# Antibody side chains at the surface of a bacterial R3H domain-containing protein

A tryptophan in a loop is the landmark of this site, with two phenylalanines on a helix nearby. It belongs to our target, a bacterial R3H domain-containing protein, and the binder is an antibody Fv. Every structure here is computed, and every verdict on binding comes from a prediction rather than a measurement.

Target sequence: MEEKVTKTAEEILVKILTLLGLEFKIESVPKEDCGKEWIEFQITTPEPGFIIGYHGQTLRDLEFLVNLAVFRKIGQWARIVLNVGEYQERRENFLKTLALKTAEKAKFLKEPIALSPMPGKERRIVHLALQEDSAVKTESAGEGEKRKVVIYPNNSSLPTN

Starting binder: VH: QVQLVQSGAEVKKPGASVKVSCKASGYTFTDDHINWMRQAPGQGLEWMGWINPKERTATYADKFQGRVTFTLDTSISTAYMELSRLRSDDTAVYYCARLDLQRVYMAYWGQGTLVTVSS VL: DVVMTQSPLSLPVTLGQPASISCRSSQSYDFEWWSLLLHWYLQKPGQSPQLLIYLLSNRYSGVPDRFSGSGSGTDFTLKISRVEAEDVGVYYCMQMFESSFTFGQGTKLEIK

Modelled complex:
Amino acid sequence: MEEKVTKTAEEILVKILTLLGLEFKIESVPKEDCGKEWIEFQITTPEPGFIIGYHGQTLRDLEFLVNLAVFRKIGQWARIVLNVGEYQERRENFLKTLALKTAEKAKFLKEPIALSPMPGKERRIVHLALQEDSAVKTESAGEGEKRKVVIYPNNSSLPTN
Amino acid sequence: QVQLVQSGAEVKKPGASVKVSCKASGYTFTDDHINWMRQAPGQGLEWMGWINPKERTATYADKFQGRVTFTLDTSISTAYMELSRLRSDDTAVYYCARLDLQRVYMAYWGQGTLVTVSS
Amino acid sequence: DVVMTQSPLSLPVTLGQPASISCRSSQSYDFEWWSLLLHWYLQKPGQSPQLLIYLLSNRYSGVPDRFSGSGSGTDFTLKISRVEAEDVGVYYCMQMFESSFTFGQGTKLEIK
């Protein structure tokens, strides 16, 4: 039963956050997109930086621990997603803005510009943000944790002289 | 002291079924999943699925869905794998293994059961 | 579906020399933490597979420290700092993803 999964995940998350010494409130929301279902825990806290960490790294680690602990208790993997305040929305908006600004810079300089490495989900946000800009094209380059988006202006050329 | 002991080799004709047993000892049988793998001659390992003895629920790899059934006899700590409508390319060594749910790994495997399917 | 691709498939090595085996996942994961659920097995001739490395980089009990595992994203590596005769066999990576496991094709390590 999905209620059992949600309750188990909630108990685990509450315990972890309490042991971290945080003040918090949590709310679970079932989600669905493109045939995929998950349970999102929305965490409200006066100290969101401690949970989010550098580029969201702590939030991703906490998410893994909750999913692992659910698996250990229930014997099946659940899809538990954690969100703090509006972090994921703010991150998406930041990436969209960065993509647009970088595309304008690439067009002005007539040179490709690489963005910093980022996860595949985030690279897709950049690709989609520039999809309608006929004056650039985008490409993911690099391997593993070094994989990044490169923005190419359509008027880019190798030096001829 | 954890041990998984499988039933002996089998020779079957195409179209038949085979049932391989895996008797577990040295741990609480209902605490951990039993996984089934196979390995055709000269080939790599292939996961077939698992059974959760506590919930008595099975998960099957897509390739085997509809042909394989996992069952249990908890009174003798034994798991079973039955594969139906056998074909010659089902000739393989079949393994059971314990997935330690707490440690999230499979360290203990059965000795393997050779199933030969030939005309 | 996840496909795990190992390289090389055949690995002849001189005793005492290092060896390295690569494993690559075809899947760009929805959650990056799935990459932590990567294990390595050795199957010696005529034996059942034995666990070497679990959860990316942890050596199983009794495994010599000349074995190490590493990786991130979709790229994983098993290293043997000094190959010994007892290391002969077929090495498999295995990825747990959702409620399933996927093995690589295997890498056969042989002594020259």

Residues are numbered sequentially along each chain, not by an antibody scheme. At the start, the light chain surrounds that tryptophan, target W77, and reaches target F64 and R79, while the heavy chain meets target F71, R72, G75 and Q76. Each step is compared with the baseline, the best design so far.

## Step 1: heavy-chain N52W

Heavy-chain N52, in CDR-H2, only grazes target I74. N52W appears to improve binding to the target and enters the baseline. The tryptophan rests against target I74 and G75, probably burying nonpolar surface that the small amide leaves open.

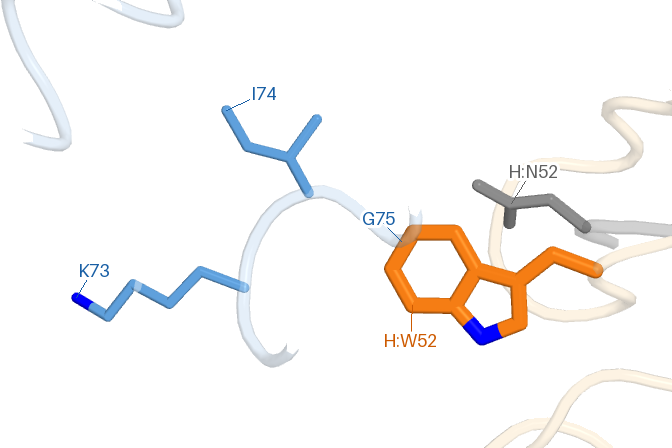
Heavy-chain N52W, with the old side chain in gray, the new one in orange, and target K73, I74 and G75 in blue. Dashes in these pictures mark polar contacts in a single prediction; the text counts only contacts that most of the models share.

## Step 2: light-chain L37P

Light-chain L37, in CDR-L1, lies against target F64 and W77. From what the model says, L37P likely diminishes binding greatly, so leucine stays. The binder can no longer be placed reliably. Proline may both shrink the contact with the rings and distort the loop's backbone.

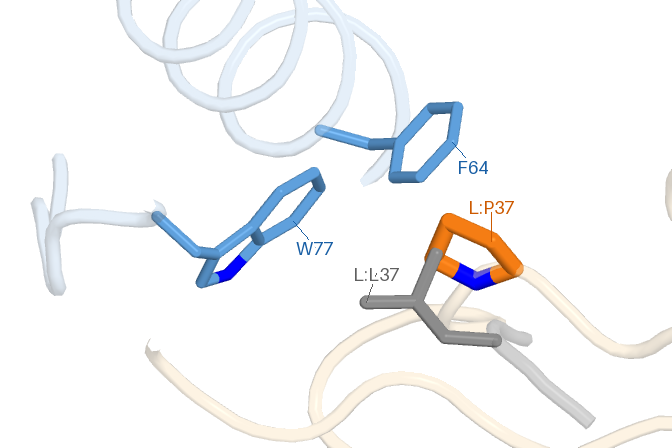
Light-chain L37P beside target F64 and W77.

## Step 3: heavy-chain H33N

Heavy-chain H33, in CDR-H1, touches target F71 and G75 and hydrogen-bonds to the backbone of that glycine. With H33N on the binder, predicted affinity falls far below the baseline, and histidine is retained. No trustworthy arrangement of the complex emerges. Asparagine can also form hydrogen bonds, but it may lack the ring's reach and packing surface.

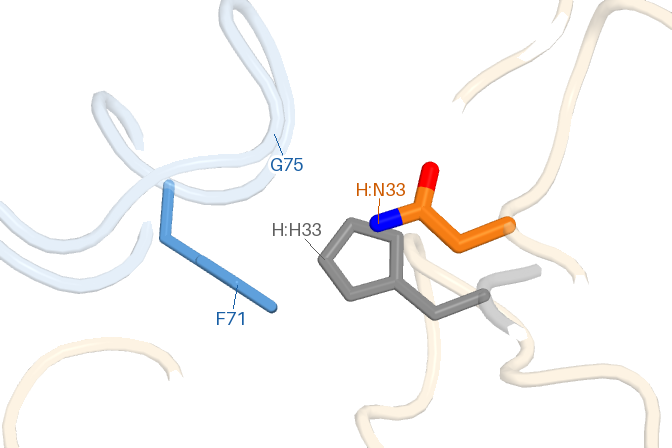
Heavy-chain H33N beside target F71 and G75.

## Step 4: light-chain F31D and W34F

In CDR-L1, light-chain F31 contacts target W38, R79 and V81, and light-chain W34 contacts target W77. On this prediction, F31D with W34F would make binding weaker, so neither is kept.

The aspartate sits near the like-charged target E63, and the new phenylalanine meets target R79 instead of W77. Gains elsewhere, including a salt bridge from light-chain D30 to target R124, apparently do not compensate. Altered packing may be responsible, but the two replacements cannot be separated here.

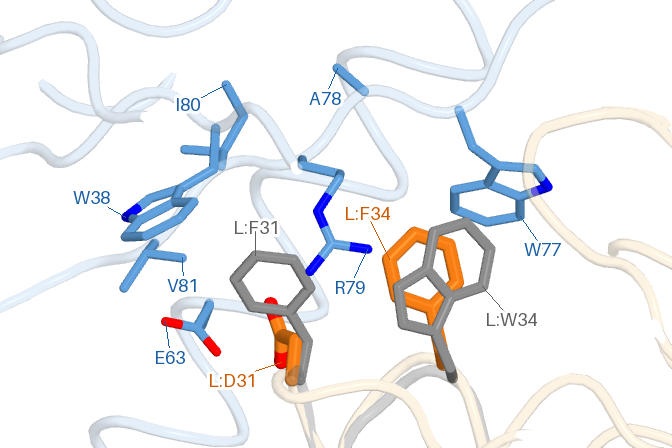
Light-chain F31D and W34F among target W38, E63, W77, R79 and V81.

## Step 5: heavy-chain W52D

Heavy-chain W52 covers target I74 and G75. Computed affinity following W52D turns out lower, and the baseline stands. Aspartate only brushes target I74, and a short, charged side chain is presumably a poor partner for this nonpolar patch.

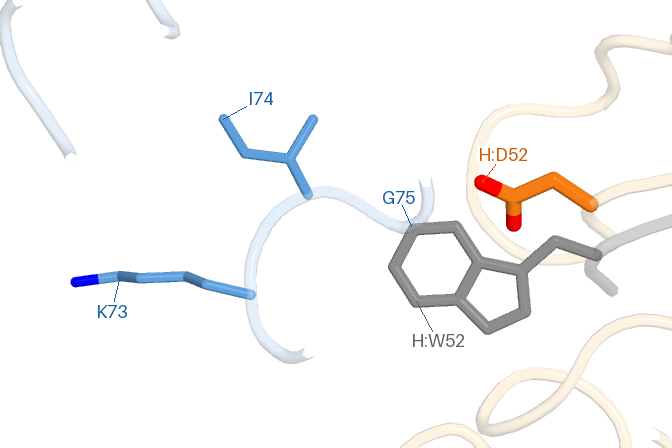
Heavy-chain W52D near target K73, I74 and G75.

## Step 6: light-chain L37M

Methionine replaces light-chain L37, the neighbour of target F64 and W77. L37M appears to have no real effect on binding and is not adopted. Methionine reaches both rings, while some contacts shift around it. A flexible hydrophobic side chain can probably do the same job as leucine.

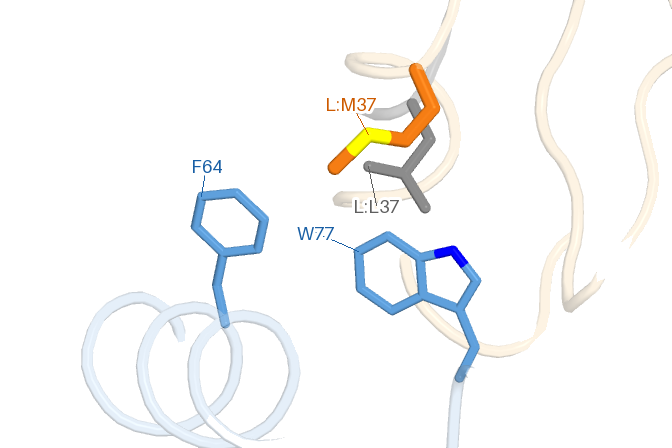
Light-chain L37M with target F64 and W77.

## Step 7: heavy-chain W50I and light-chain L37S

Heavy-chain W50, in CDR-H2, leans on target F71, and light-chain L37 on target F64 and W77. From what the model says, W50I with L37S likely diminishes binding severely, and both are discarded. There is no dependable structure to inspect. Each replacement removes nonpolar bulk beside an aromatic ring, so either or both could be responsible.

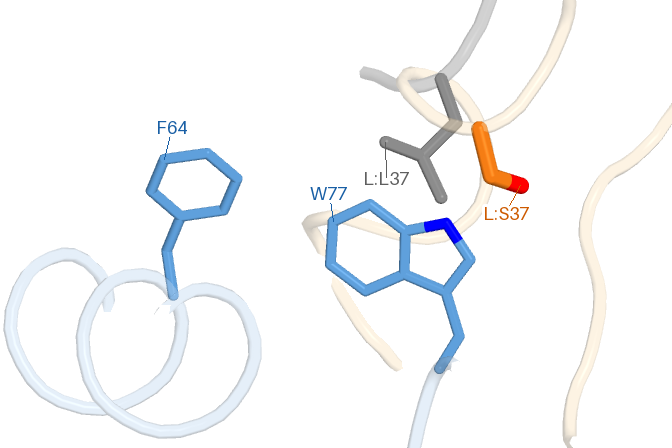
Light-chain L37S with target F64 and W77.

## Step 8: light-chain W34M

Light-chain W34 sits against target W77. With W34M on the binder, modelled affinity roughly matches the baseline, which stays as it is. Methionine makes no lasting contact with the target, suggesting that this tryptophan pairing contributes little.

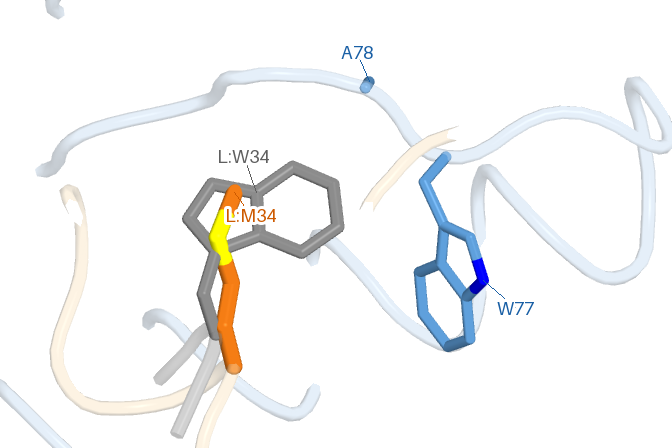
Light-chain W34M near target W77 and A78.

## Step 9: light-chain W34L

Leucine now replaces light-chain W34 beside target W77. On this prediction, W34L would leave binding about the same, and it is not carried forward. Leucine also finds no steady partner, while light-chain E98 gains packing against target W77 and R79. Other light-chain residues may cover the target's tryptophan well enough.

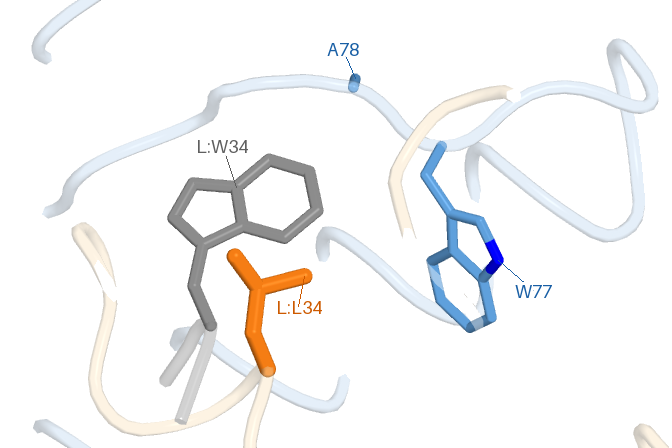
Light-chain W34L near target W77 and A78.

## Step 10: heavy-chain T57R and light-chain L37F

Heavy-chain T57, in CDR-H2, has no consistent target contact, whereas light-chain L37 touches target F64 and W77. Predicted affinity following T57R and L37F turns out higher, and both join the baseline.

The arginine touches target M1 and hydrogen-bonds to target Q76 and the backbone of target I74. The phenylalanine keeps both aromatic partners. Among other shifts, heavy-chain E55 gains a salt bridge to target K4. Longer polar reach and ring-against-ring packing are both plausible benefits, but neither replacement is tested alone.

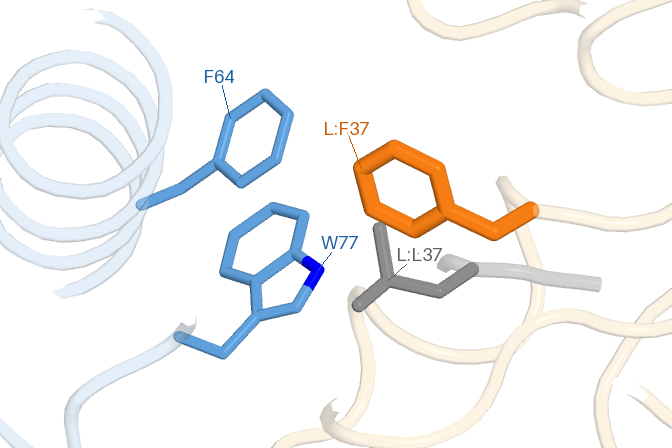
Light-chain L37F beside target F64 and W77.

## Step 11: light-chain M96L

Light-chain M96, in CDR-L3, presses against target W77. M96L appears to impair binding in the model, so methionine remains. Leucine still touches the same tryptophan, and the contacts do not explain the loss. Its branched shape may simply fit less well.

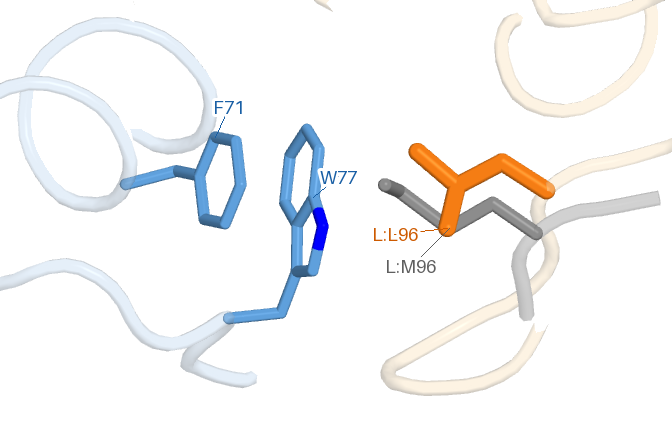
Light-chain M96L with target F71 and W77.

## Step 12: light-chain F31E

In the current baseline, light-chain F31 contacts target E63 and V81. From what the model says, F31E likely has little or no effect on binding, and phenylalanine stays.

The glutamate brings negative charge close to target E63. Light-chain D30 also loses its salt bridge to target R79, and heavy-chain H33 its contact with target F71. These changes look unfavorable and do not account for the tie, which cautions against blaming step 4 on repulsion alone.

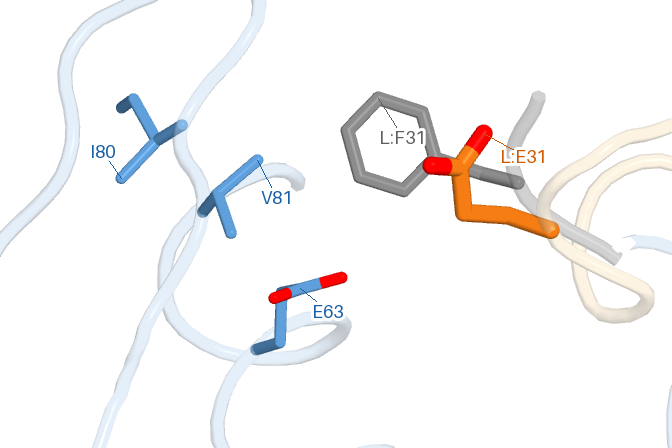
Light-chain F31E near target E63, I80 and V81.

## Step 13: heavy-chain W52N

Heavy-chain W52, lying over target I74 and G75, reverts to asparagine. With W52N on the binder, expected affinity drops sharply relative to the baseline, so tryptophan is kept.

Asparagine hydrogen-bonds to the backbone of target I74, but heavy-chain R57 loses its own bond there and its contact with target M1. Heavy-chain H33 also parts from target F71. The larger residue may therefore support its neighbours as well as supply nonpolar surface.

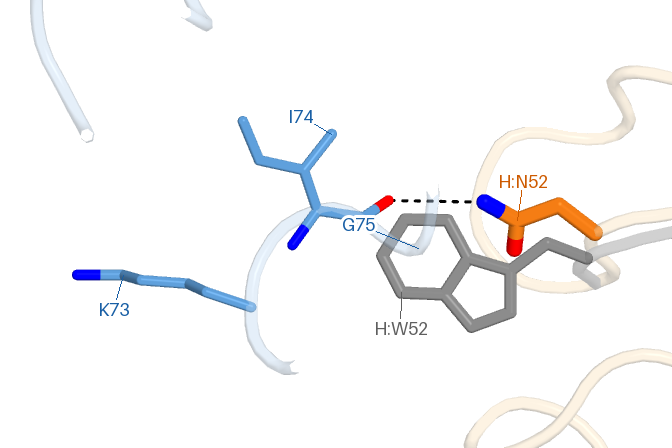
Heavy-chain W52N with target K73, I74 and G75.

## Step 14: light-chain S99N

Light-chain S99, in CDR-L3, makes only glancing contact with target Q76 and W77 in this baseline. On this prediction, S99N would make binding stronger, and it is carried forward. Asparagine settles against both residues and hydrogen-bonds to the backbone of target W77. Its extra length probably brings a polar group within reach of the loop.

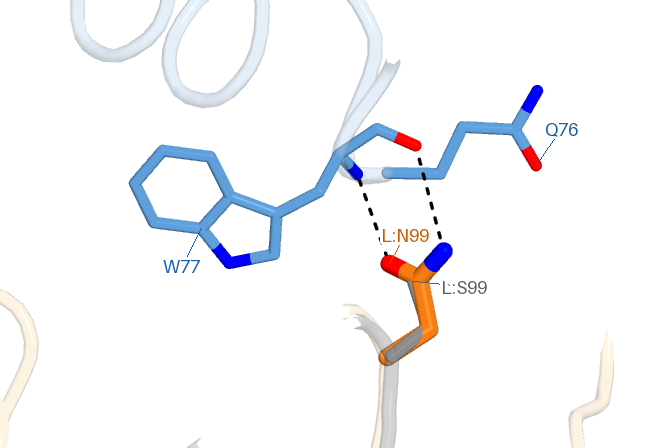
Light-chain S99N beside target Q76 and W77.

## Step 15: heavy-chain W52L

Leucine replaces heavy-chain W52 over target I74 and G75. Computed affinity following W52L turns out essentially unchanged, and the baseline keeps tryptophan. Leucine only skims those two residues. Since asparagine and aspartate both fare worse than tryptophan, nonpolar character may matter more here than the extent of contact.

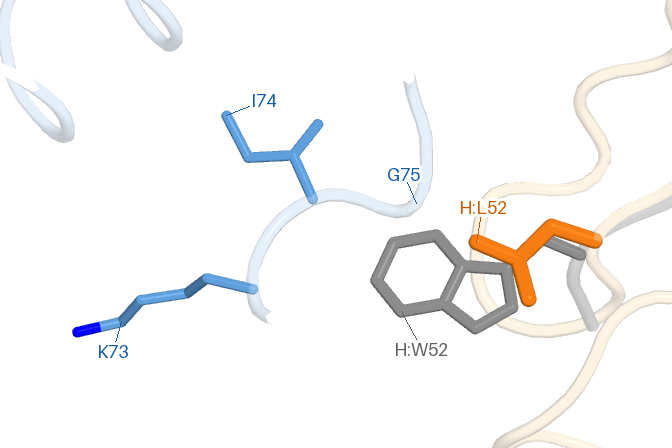
Heavy-chain W52L near target K73, I74 and G75.

## The resulting design

The best design is the baseline set in step 14, which carries heavy-chain N52W and T57R with light-chain L37F and S99N. It is predicted to bind far better than the start, and its interface is modelled with confidence.

Final binder: VH: QVQLVQSGAEVKKPGASVKVSCKASGYTFTDDHINWMRQAPGQGLEWMGWIWPKERRATYADKFQGRVTFTLDTSISTAYMELSRLRSDDTAVYYCARLDLQRVYMAYWGQGTLVTVSS VL: DVVMTQSPLSLPVTLGQPASISCRSSQSYDFEWWSLFLHWYLQKPGQSPQLLIYLLSNRYSGVPDRFSGSGSGTDFTLKISRVEAEDVGVYYCMQMFENSFTFGQGTKLEIK

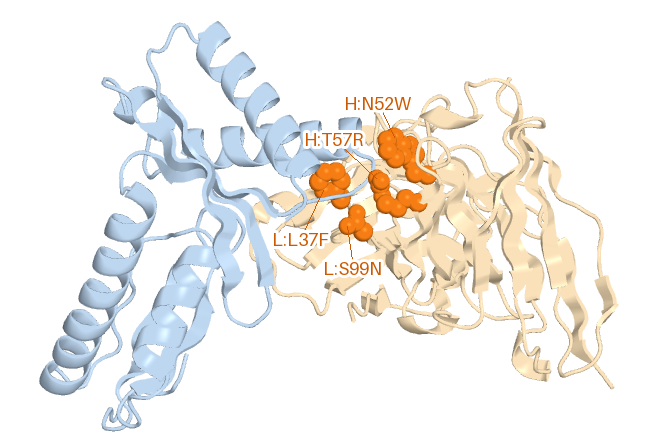
The final complex, with the target in pale blue, the binder in pale orange, and side chains that differ from the start as orange spheres.

## What this target wants from a binder

Around target F64 and W77, the predictions favor hydrophobic side chains. Light-chain position 37 accepts leucine or methionine, and holds phenylalanine in the best design. Light-chain position 96 prefers methionine to leucine. Light-chain W33 and L36 complete this surface, though neither is varied.

Along target I74 to W77, they favor nonpolar cover combined with hydrogen bonds to the backbone. That means tryptophan or leucine at heavy-chain 52, histidine at heavy-chain 33 and asparagine at light-chain 99. Heavy-chain R57 fits the pattern, although its benefit is seen only together with light-chain F37. At the edges, acidic binder residues pair with target K4, K36 and R79, while light-chain positions 31 and 34 tolerate the single replacements tried.

The predictions disfavor asparagine or aspartate at heavy-chain 52, asparagine at heavy-chain 33 and proline at light-chain 37. They also argue against two pairs: light-chain F31D with W34F, and heavy-chain W50I with light-chain L37S.